Q: The target is a cupin domain-containing protein from Deinococcus: MPKPEFKVVSAHAFIPPPLPATVQVEQDVLDLPAGICTGFHHHGGSGIETVLTGEVIVETRATATTPASSKTYKAGEAYVYPAGDVHNFCNMTTLPASYTAVLLLPNGAAPTTPDE

The starting antibody Fv is: VH: EVQLVQSGAEVKKPGSSVKVSCKASGYIDTNLYIHWVRQAPGQGLEWIGYIQVSSGKTKYAQKFQGRVTLTSDKSTSTAYMELSSLRSEDTAVYYCARLNRQKRALDVWGQGTTVTVSS VL: DIQMTQSPSSLSASVGDRVTITCRASEHIDFMLSWYQQKPGKVPKLLIYNAKFLYEGVPSRFSGSGSGTDFTLTISSLQPEDVATYYCQHRFDGTYTFGQGTRLEIK

A model of the two together, with the target as the first chain:
């Protein structure tokens, strides 16, 4: 049997763009059932979303400087994005998935806005 | 349970316009997206575009860009499709359908509106 | 634009047969495909979403498979009420183009 020990399972950091003196930090824990997507949306602030269990596919829309993408994130991996990044999270496995989201919202910024 | 009810059949002359309505009722979240799909007699389904009812944001299939206009009235949860410069090839049944944003598919369909374009 | 090509364009099969209908995308679309059934004189009805997930209320004899460019709708044991035209639809890049349809008849 392996010995009990503390260890860091995953750790992520990012440098946001300049923020106002006061920001709201929002943290969510999200459940994503098998076969379900969030729908395309964006956030009024930059953020990071870390997969806790299962797998999540992140779809992004093409921009003037980047092509559309689709990438799988497994438990412990994170997707980091600027404000306005249009993305869709999907669980294409047969098991439930979960993830956290941490958003840095400038004053008055909408947390989430749908984009289809 | 969401239901979509469309306006009645239209008979139009070439060169005119038609405006079809699609009213959503039942349980409706704030992110209602209505797609428009047409089907000419004996032909397949053809996607026209969609509208996000609360914001008025639209996307059009390239074939219809410039001839179709999608609008909405969020207070009545109603979407409208207007097709201009009608030709005989526009004779079709026009459907509206709700996008299930989580399943990413059109899961609720209106009854269809027959538009006949003839001289 | 991404084109969706269905095969065959039409087919006849007997009750109880295993029926397979294919859909090919001109570009890689991952899992971003749905299947619809349209019975004669009826509005279309969702069968399969995200390539392989069965929509609620759809009989378990229907299944979907594939990813990337090649997708298959299967009816494990054809029933008389399955007489319909079947359409695939992609949703890649925010456009929602249908295949040309496959007409299925009972022999």

A: All structures and binding outcomes here are computed predictions, not measurements.

Q: Numbering each chain sequentially, heavy R101 touches target G39, hydrogen-bonds to the F40 backbone and forms a salt bridge with E116. Can heavy R101K be regarded as beneficial?

A: No, it is predicted to be detrimental, so the starting design remains the template. Lysine only grazes target C37, T38 and G39, suggesting that charge cannot substitute for arginine's reach and hydrogen bonding.

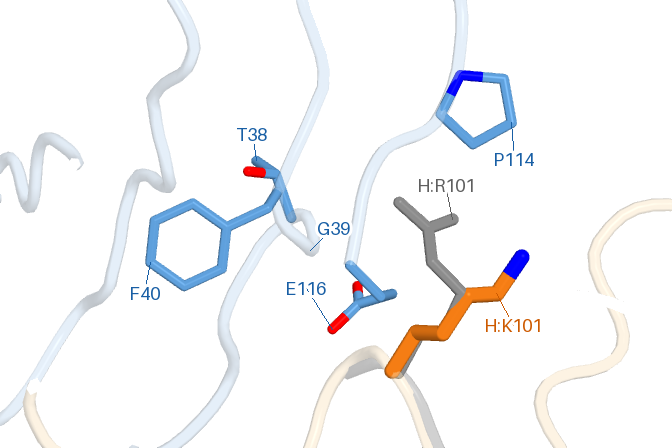
Heavy R101K, with the old side chain gray, the new one orange, and target residues including G39, F40 and E116 blue. Dashes in these pictures mark polar contacts in a single prediction; the text goes by what most predictions agree on, which may be fewer bonds.

Q: Light G94 brushes target R61. What verdict would you give light G94D?

A: Neutral; predicted binding is flat. Aspartate pairs with target R61, but heavy R101 and R104 lose their salt bridges to target E116, perhaps cancelling the gain.

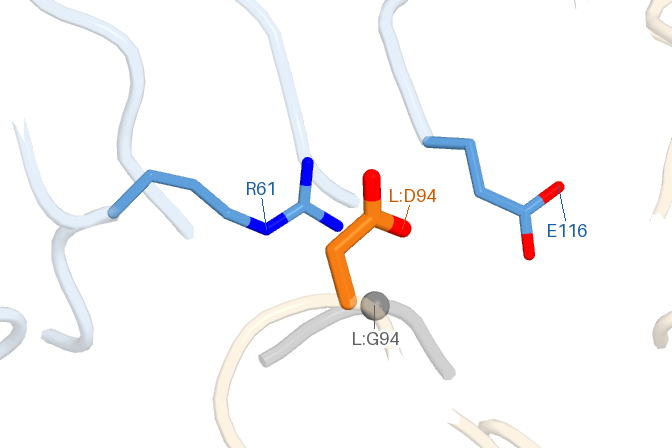
Light G94D beside target R61 and E116.

Q: I only have budget for variants that improve binding. Heavy Y33 rests against target E116. Does heavy Y33F qualify?

A: It qualifies; predicted binding goes up, and this becomes the template. Phenylalanine contacts target D115 and E116, while heavy R101 trades its salt bridge for contact with target P114. The ring may settle better without its hydroxyl.

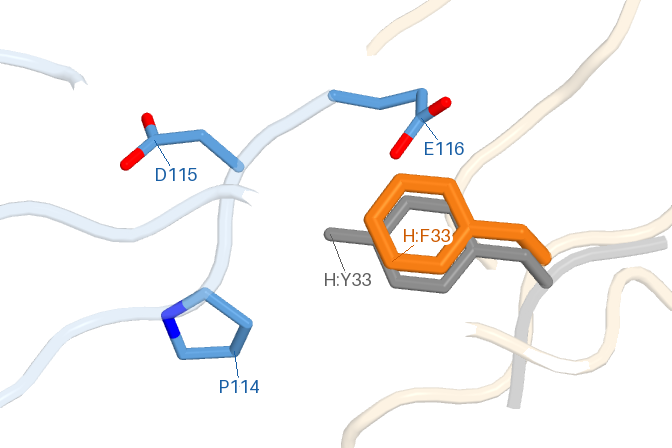
Heavy Y33F with target P114, D115 and E116.

Q: Heavy F33 meets target D115 and E116, and heavy R101 meets target G39, F40 and P114. Tell me whether heavy F33Y with R101A affects binding.

A: It seems to: modelled binding weakens greatly. Tyrosine adds hydrogen bonds to the target backbone, but alanine loses arginine's hold on target G39, F40 and P114. Both replacements may contribute.

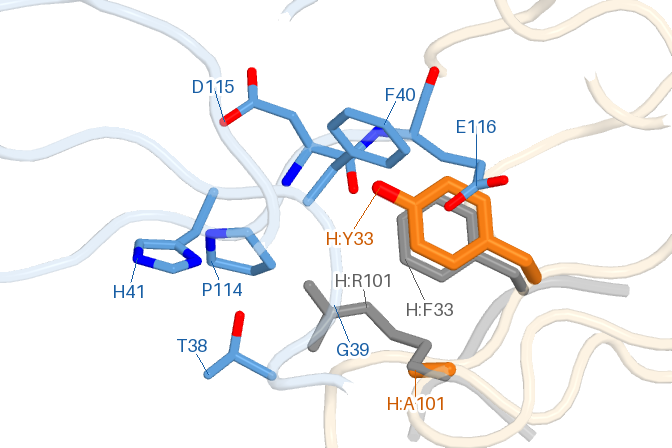
Heavy F33Y and R101A near target G39, F40, D115 and E116.

Q: Light F31 covers target I57, E59, C90 and M92, and light K52 bonds to the target M92 backbone. What does light F31V with K52Y do to affinity?

A: Nothing meaningful; predicted affinity holds steady. Valine retains only target M92, and tyrosine keeps the backbone bond. New contacts elsewhere, including light F92 against target A68, may compensate.

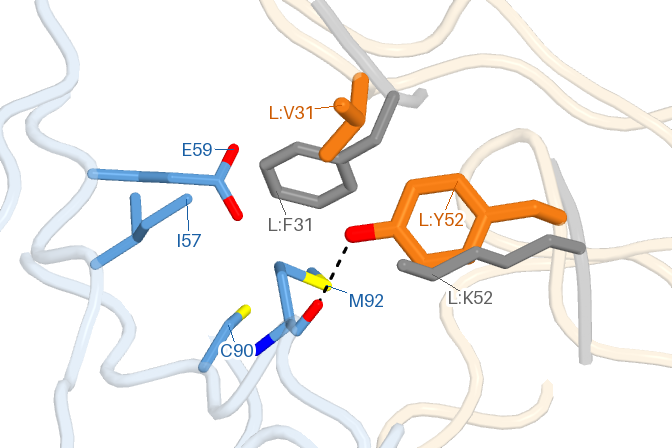
Light F31V and K52Y with target I57, E59, C90 and M92.

Q: Light F53 lies against target G35 and M92. Can light F53P be regarded as beneficial?

A: No, it is computed to be detrimental. Proline scarcely reaches target G35, and light K52 loses its bond to target M92. The ring probably helps seat CDR-L2.

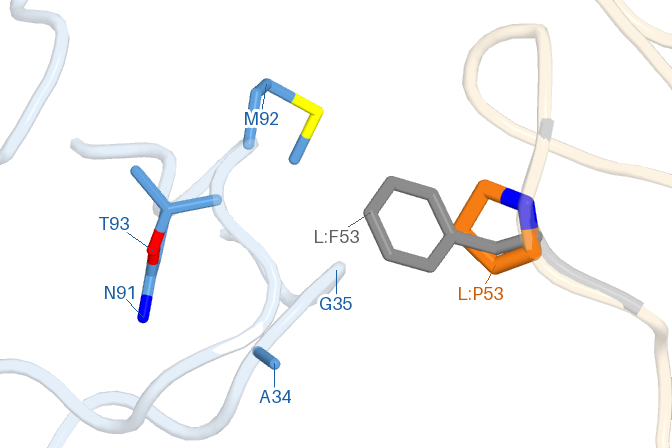
Light F53P near target G35 and M92.

Q: Light M32 contacts target E59. What is your verdict on light M32G?

A: Neutral; modelled binding is flat. Glycine makes no lasting contact, while heavy R101 regains its salt bridge to target E116. The methionine contact appears dispensable.

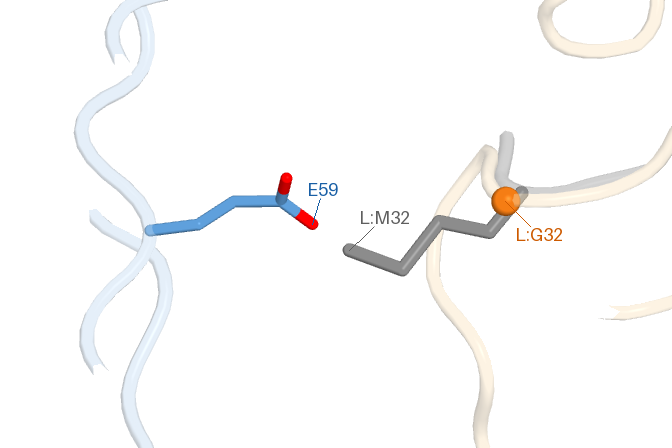
Light M32G beside target E59.

Q: Heavy Q52 grazes target P114, while heavy R101 engages target G39, F40 and P114. Does heavy Q52L with R101N earn a place in my budget?

A: It doesn't; predicted binding goes down. Leucine has no stable contact, and asparagine loses the bond to target F40. Neither replacement is isolated, but every variant lacking this arginine so far has suffered.

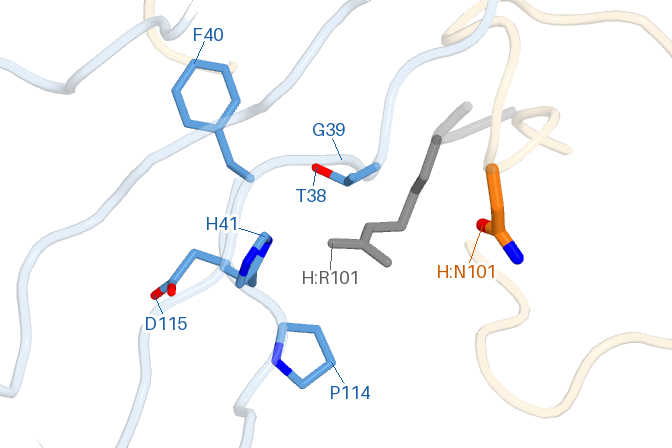
Heavy R101N with target G39, F40 and P114.

Q: Light Y96 hydrogen-bonds to target E116. Tell me whether light Y96R affects binding.

A: It seems to: predicted binding improves, and the template takes this replacement. Arginine only skims target E116, while heavy Q52 gains a bond to the target P114 backbone and heavy R104 meets target F40. Positive charge may suit the target's acidic end, though direct contact does not explain the gain.

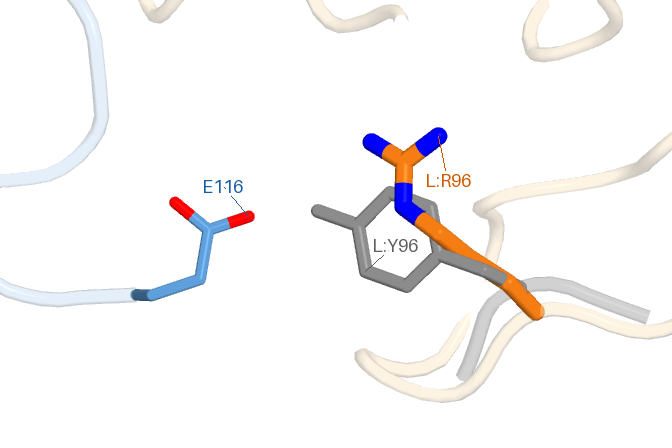
Light Y96R beside target E116.

Q: Heavy R104 touches target C37 and F40 and pairs with E116, but sits near the target's positive R61. Light L95's predecessor, threonine, has no steady contact. What does heavy R104M with light T95L do to affinity?

A: It raises predicted affinity, and both join the template. Methionine keeps target C37 and F40, leucine makes no steady contact, and heavy Y50 and R101 gain bonds to the target backbone. Relief of charge repulsion is plausible, but neither replacement can take sole credit.

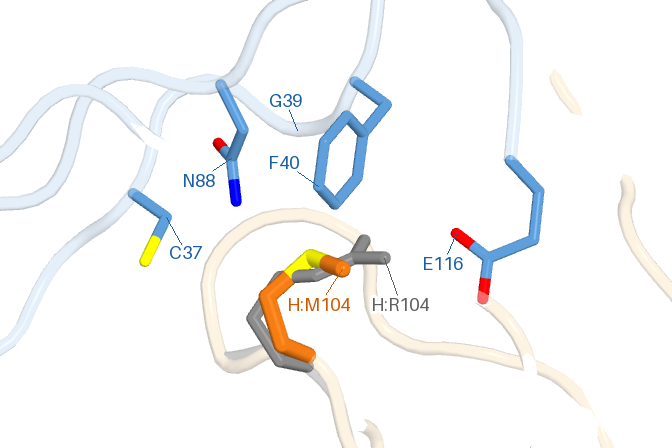
Heavy R104M with target C37, F40 and E116.

Q: Heavy M104 rests on target C37 and F40, and light F92 on target A68. Can heavy M104L with light F92Y be considered beneficial?

A: No, it is predicted to be inconsequential. Leucine keeps target F40 but loses C37, and tyrosine keeps target A68. Both sites seem to tolerate similar side chains.

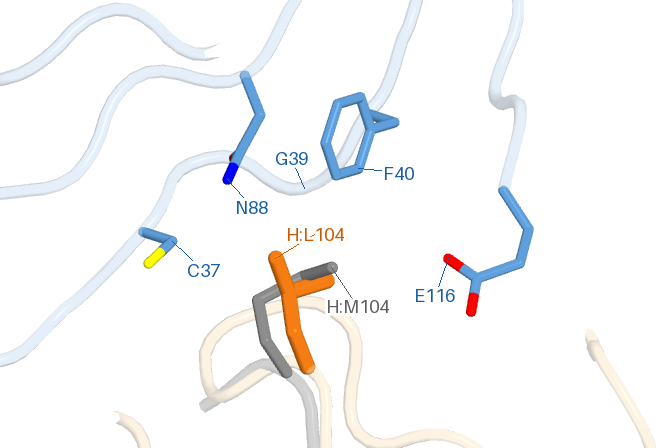
Heavy M104L near target C37 and F40.

Q: Heavy F33 now spans target P114, D115 and E116, and light N50 touches target M92. What verdict would you give heavy F33K with light N50Y?

A: Strongly unfavourable; predicted binding falls sharply. Lysine pairs with target E116 but loses P114 and D115 and approaches the positive R61. Tyrosine adds target G35 and C37. Lost ring packing and repulsion could explain the fall, though tyrosine's bulk may also matter.

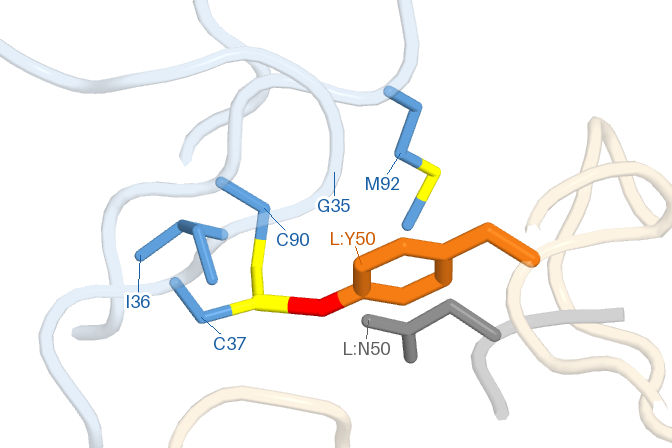
Light N50Y with target G35, C37 and M92.

Q: Heavy F33 covers that same stretch, and light G94 brushes target R61. Does heavy F33Y with light G94W qualify for my budget?

A: It doesn't; modelled binding goes down. Tyrosine bonds to the target D115 backbone but loses P114, while tryptophan only grazes target R61 and E116. This fits the earlier preference for phenylalanine, without clearing tryptophan.

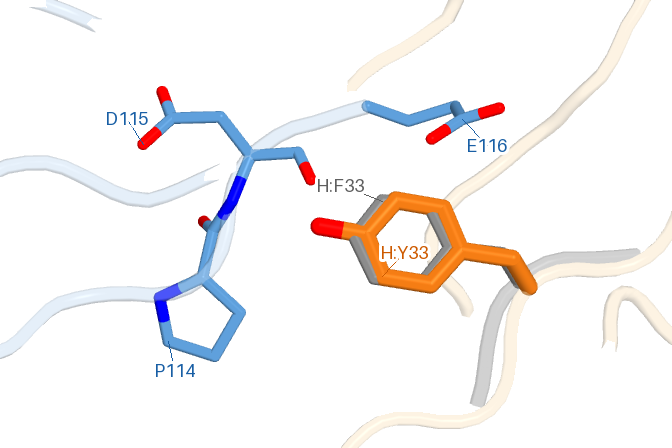
Heavy F33Y beside target P114, D115 and E116.

Q: In the current template, light R96 forms a salt bridge with target E116. Tell me whether light R96E affects binding.

A: It seems to: predicted binding weakens. Glutamate puts a negative charge beside target E116, probably turning attraction into repulsion.

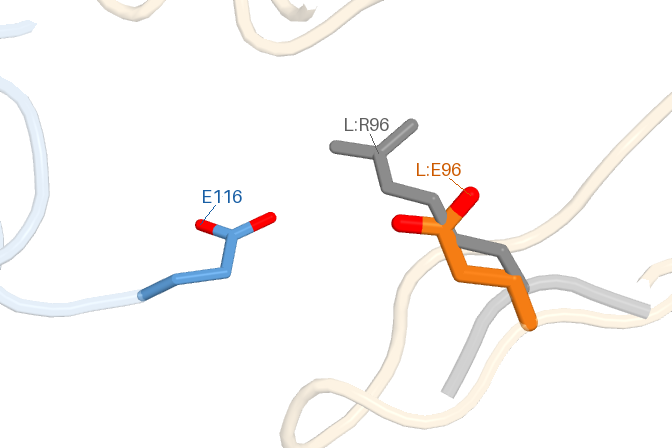
Light R96E with target E116.

Q: Light F31 contacts target I57, E59 and M92. Light D93 touches target A68 and bonds to the A62 backbone. What does light F31Y with D93G do to affinity?

A: Nothing meaningful; computed affinity holds steady. Tyrosine keeps the packing and adds a hydrogen bond to target E59, while glycine gives up most of aspartate's contact. The effects may cancel, or both may be small.

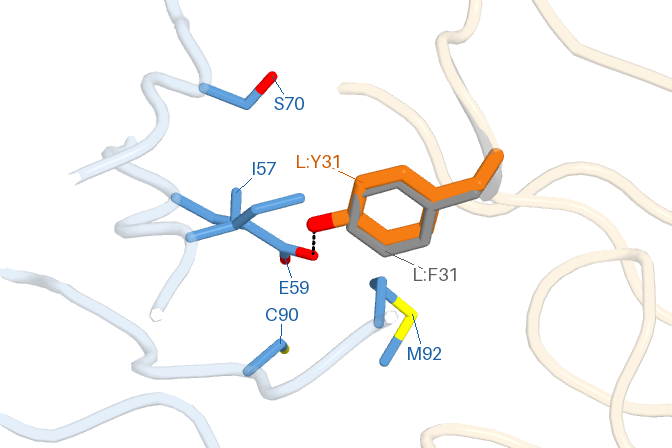
Light F31Y near target I57, E59 and M92.

Q: Heavy H35 hardly reaches target E116, and heavy M104 lies on target C37 and F40. Can heavy H35K with M104K be regarded as beneficial?

A: No, the pair is predicted to be detrimental. Heavy K35 has no lasting contact. Heavy K104 keeps the packing and pairs with target E116, as does heavy R101, but light R96 loses its bridge. Positive charge may be overcrowded here, though the replacements cannot be separated.

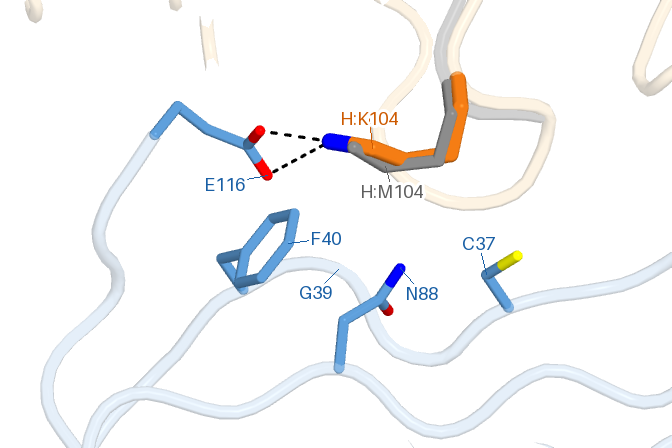
Heavy M104K with target C37, F40 and E116.

Q: Heavy Y50 touches target E116 and bonds to its backbone, and light F31 covers target I57, E59 and M92. How would you judge heavy Y50H with light F31W?

A: Neutral; predicted binding is flat. Histidine keeps the contact without the bond, and tryptophan covers the same three residues. Other rings seem acceptable, at least in this combination.

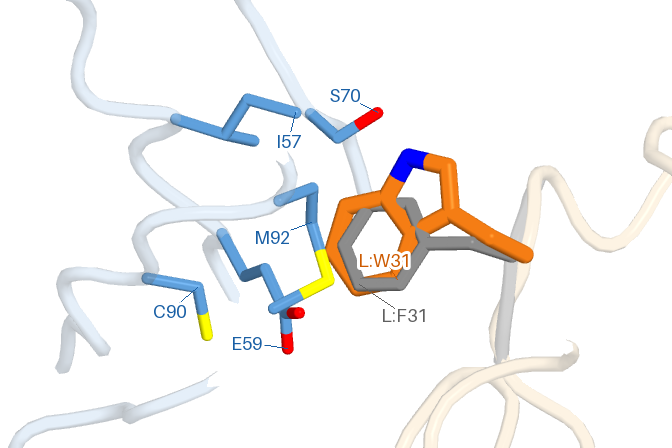
Light F31W beside target I57, E59 and M92.

Q: Which design is best overall?

A: The one carrying heavy Y33F and R104M with light T95L and Y96R, which is predicted to bind far better than the start: VH: EVQLVQSGAEVKKPGSSVKVSCKASGYIDTNLFIHWVRQAPGQGLEWIGYIQVSSGKTKYAQKFQGRVTLTSDKSTSTAYMELSSLRSEDTAVYYCARLNRQKMALDVWGQGTTVTVSS VL: DIQMTQSPSSLSASVGDRVTITCRASEHIDFMLSWYQQKPGKVPKLLIYNAKFLYEGVPSRFSGSGSGTDFTLTISSLQPEDVATYYCQHRFDGLRTFGQGTRLEIK

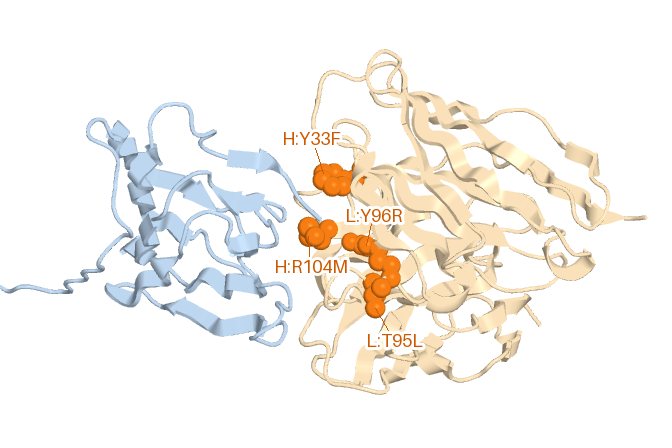
The final complex, with the target pale blue, the binder pale orange and side chains that differ from the start as orange spheres.

Q: What does this target want from a binder?

A: The predictions favour phenylalanine at heavy 33 against target P114 to E116, with arginine at light 96 near that final glutamate. They favour arginine at heavy 101 to reach the target F40 backbone, and a ring at light 53 over target G35 and M92. Methionine or leucine at heavy 104 appears to suit target F40, though that evidence comes from paired replacements. Light 31 and 32 are more forgiving.

They argue against shortening heavy 101, proline at light 53 and negative charge at light 96. Variants with lysine at heavy 33, or at heavy 35 and 104 together, also fare worse despite new salt bridges, so added charge pairs are no guarantee of better predicted binding.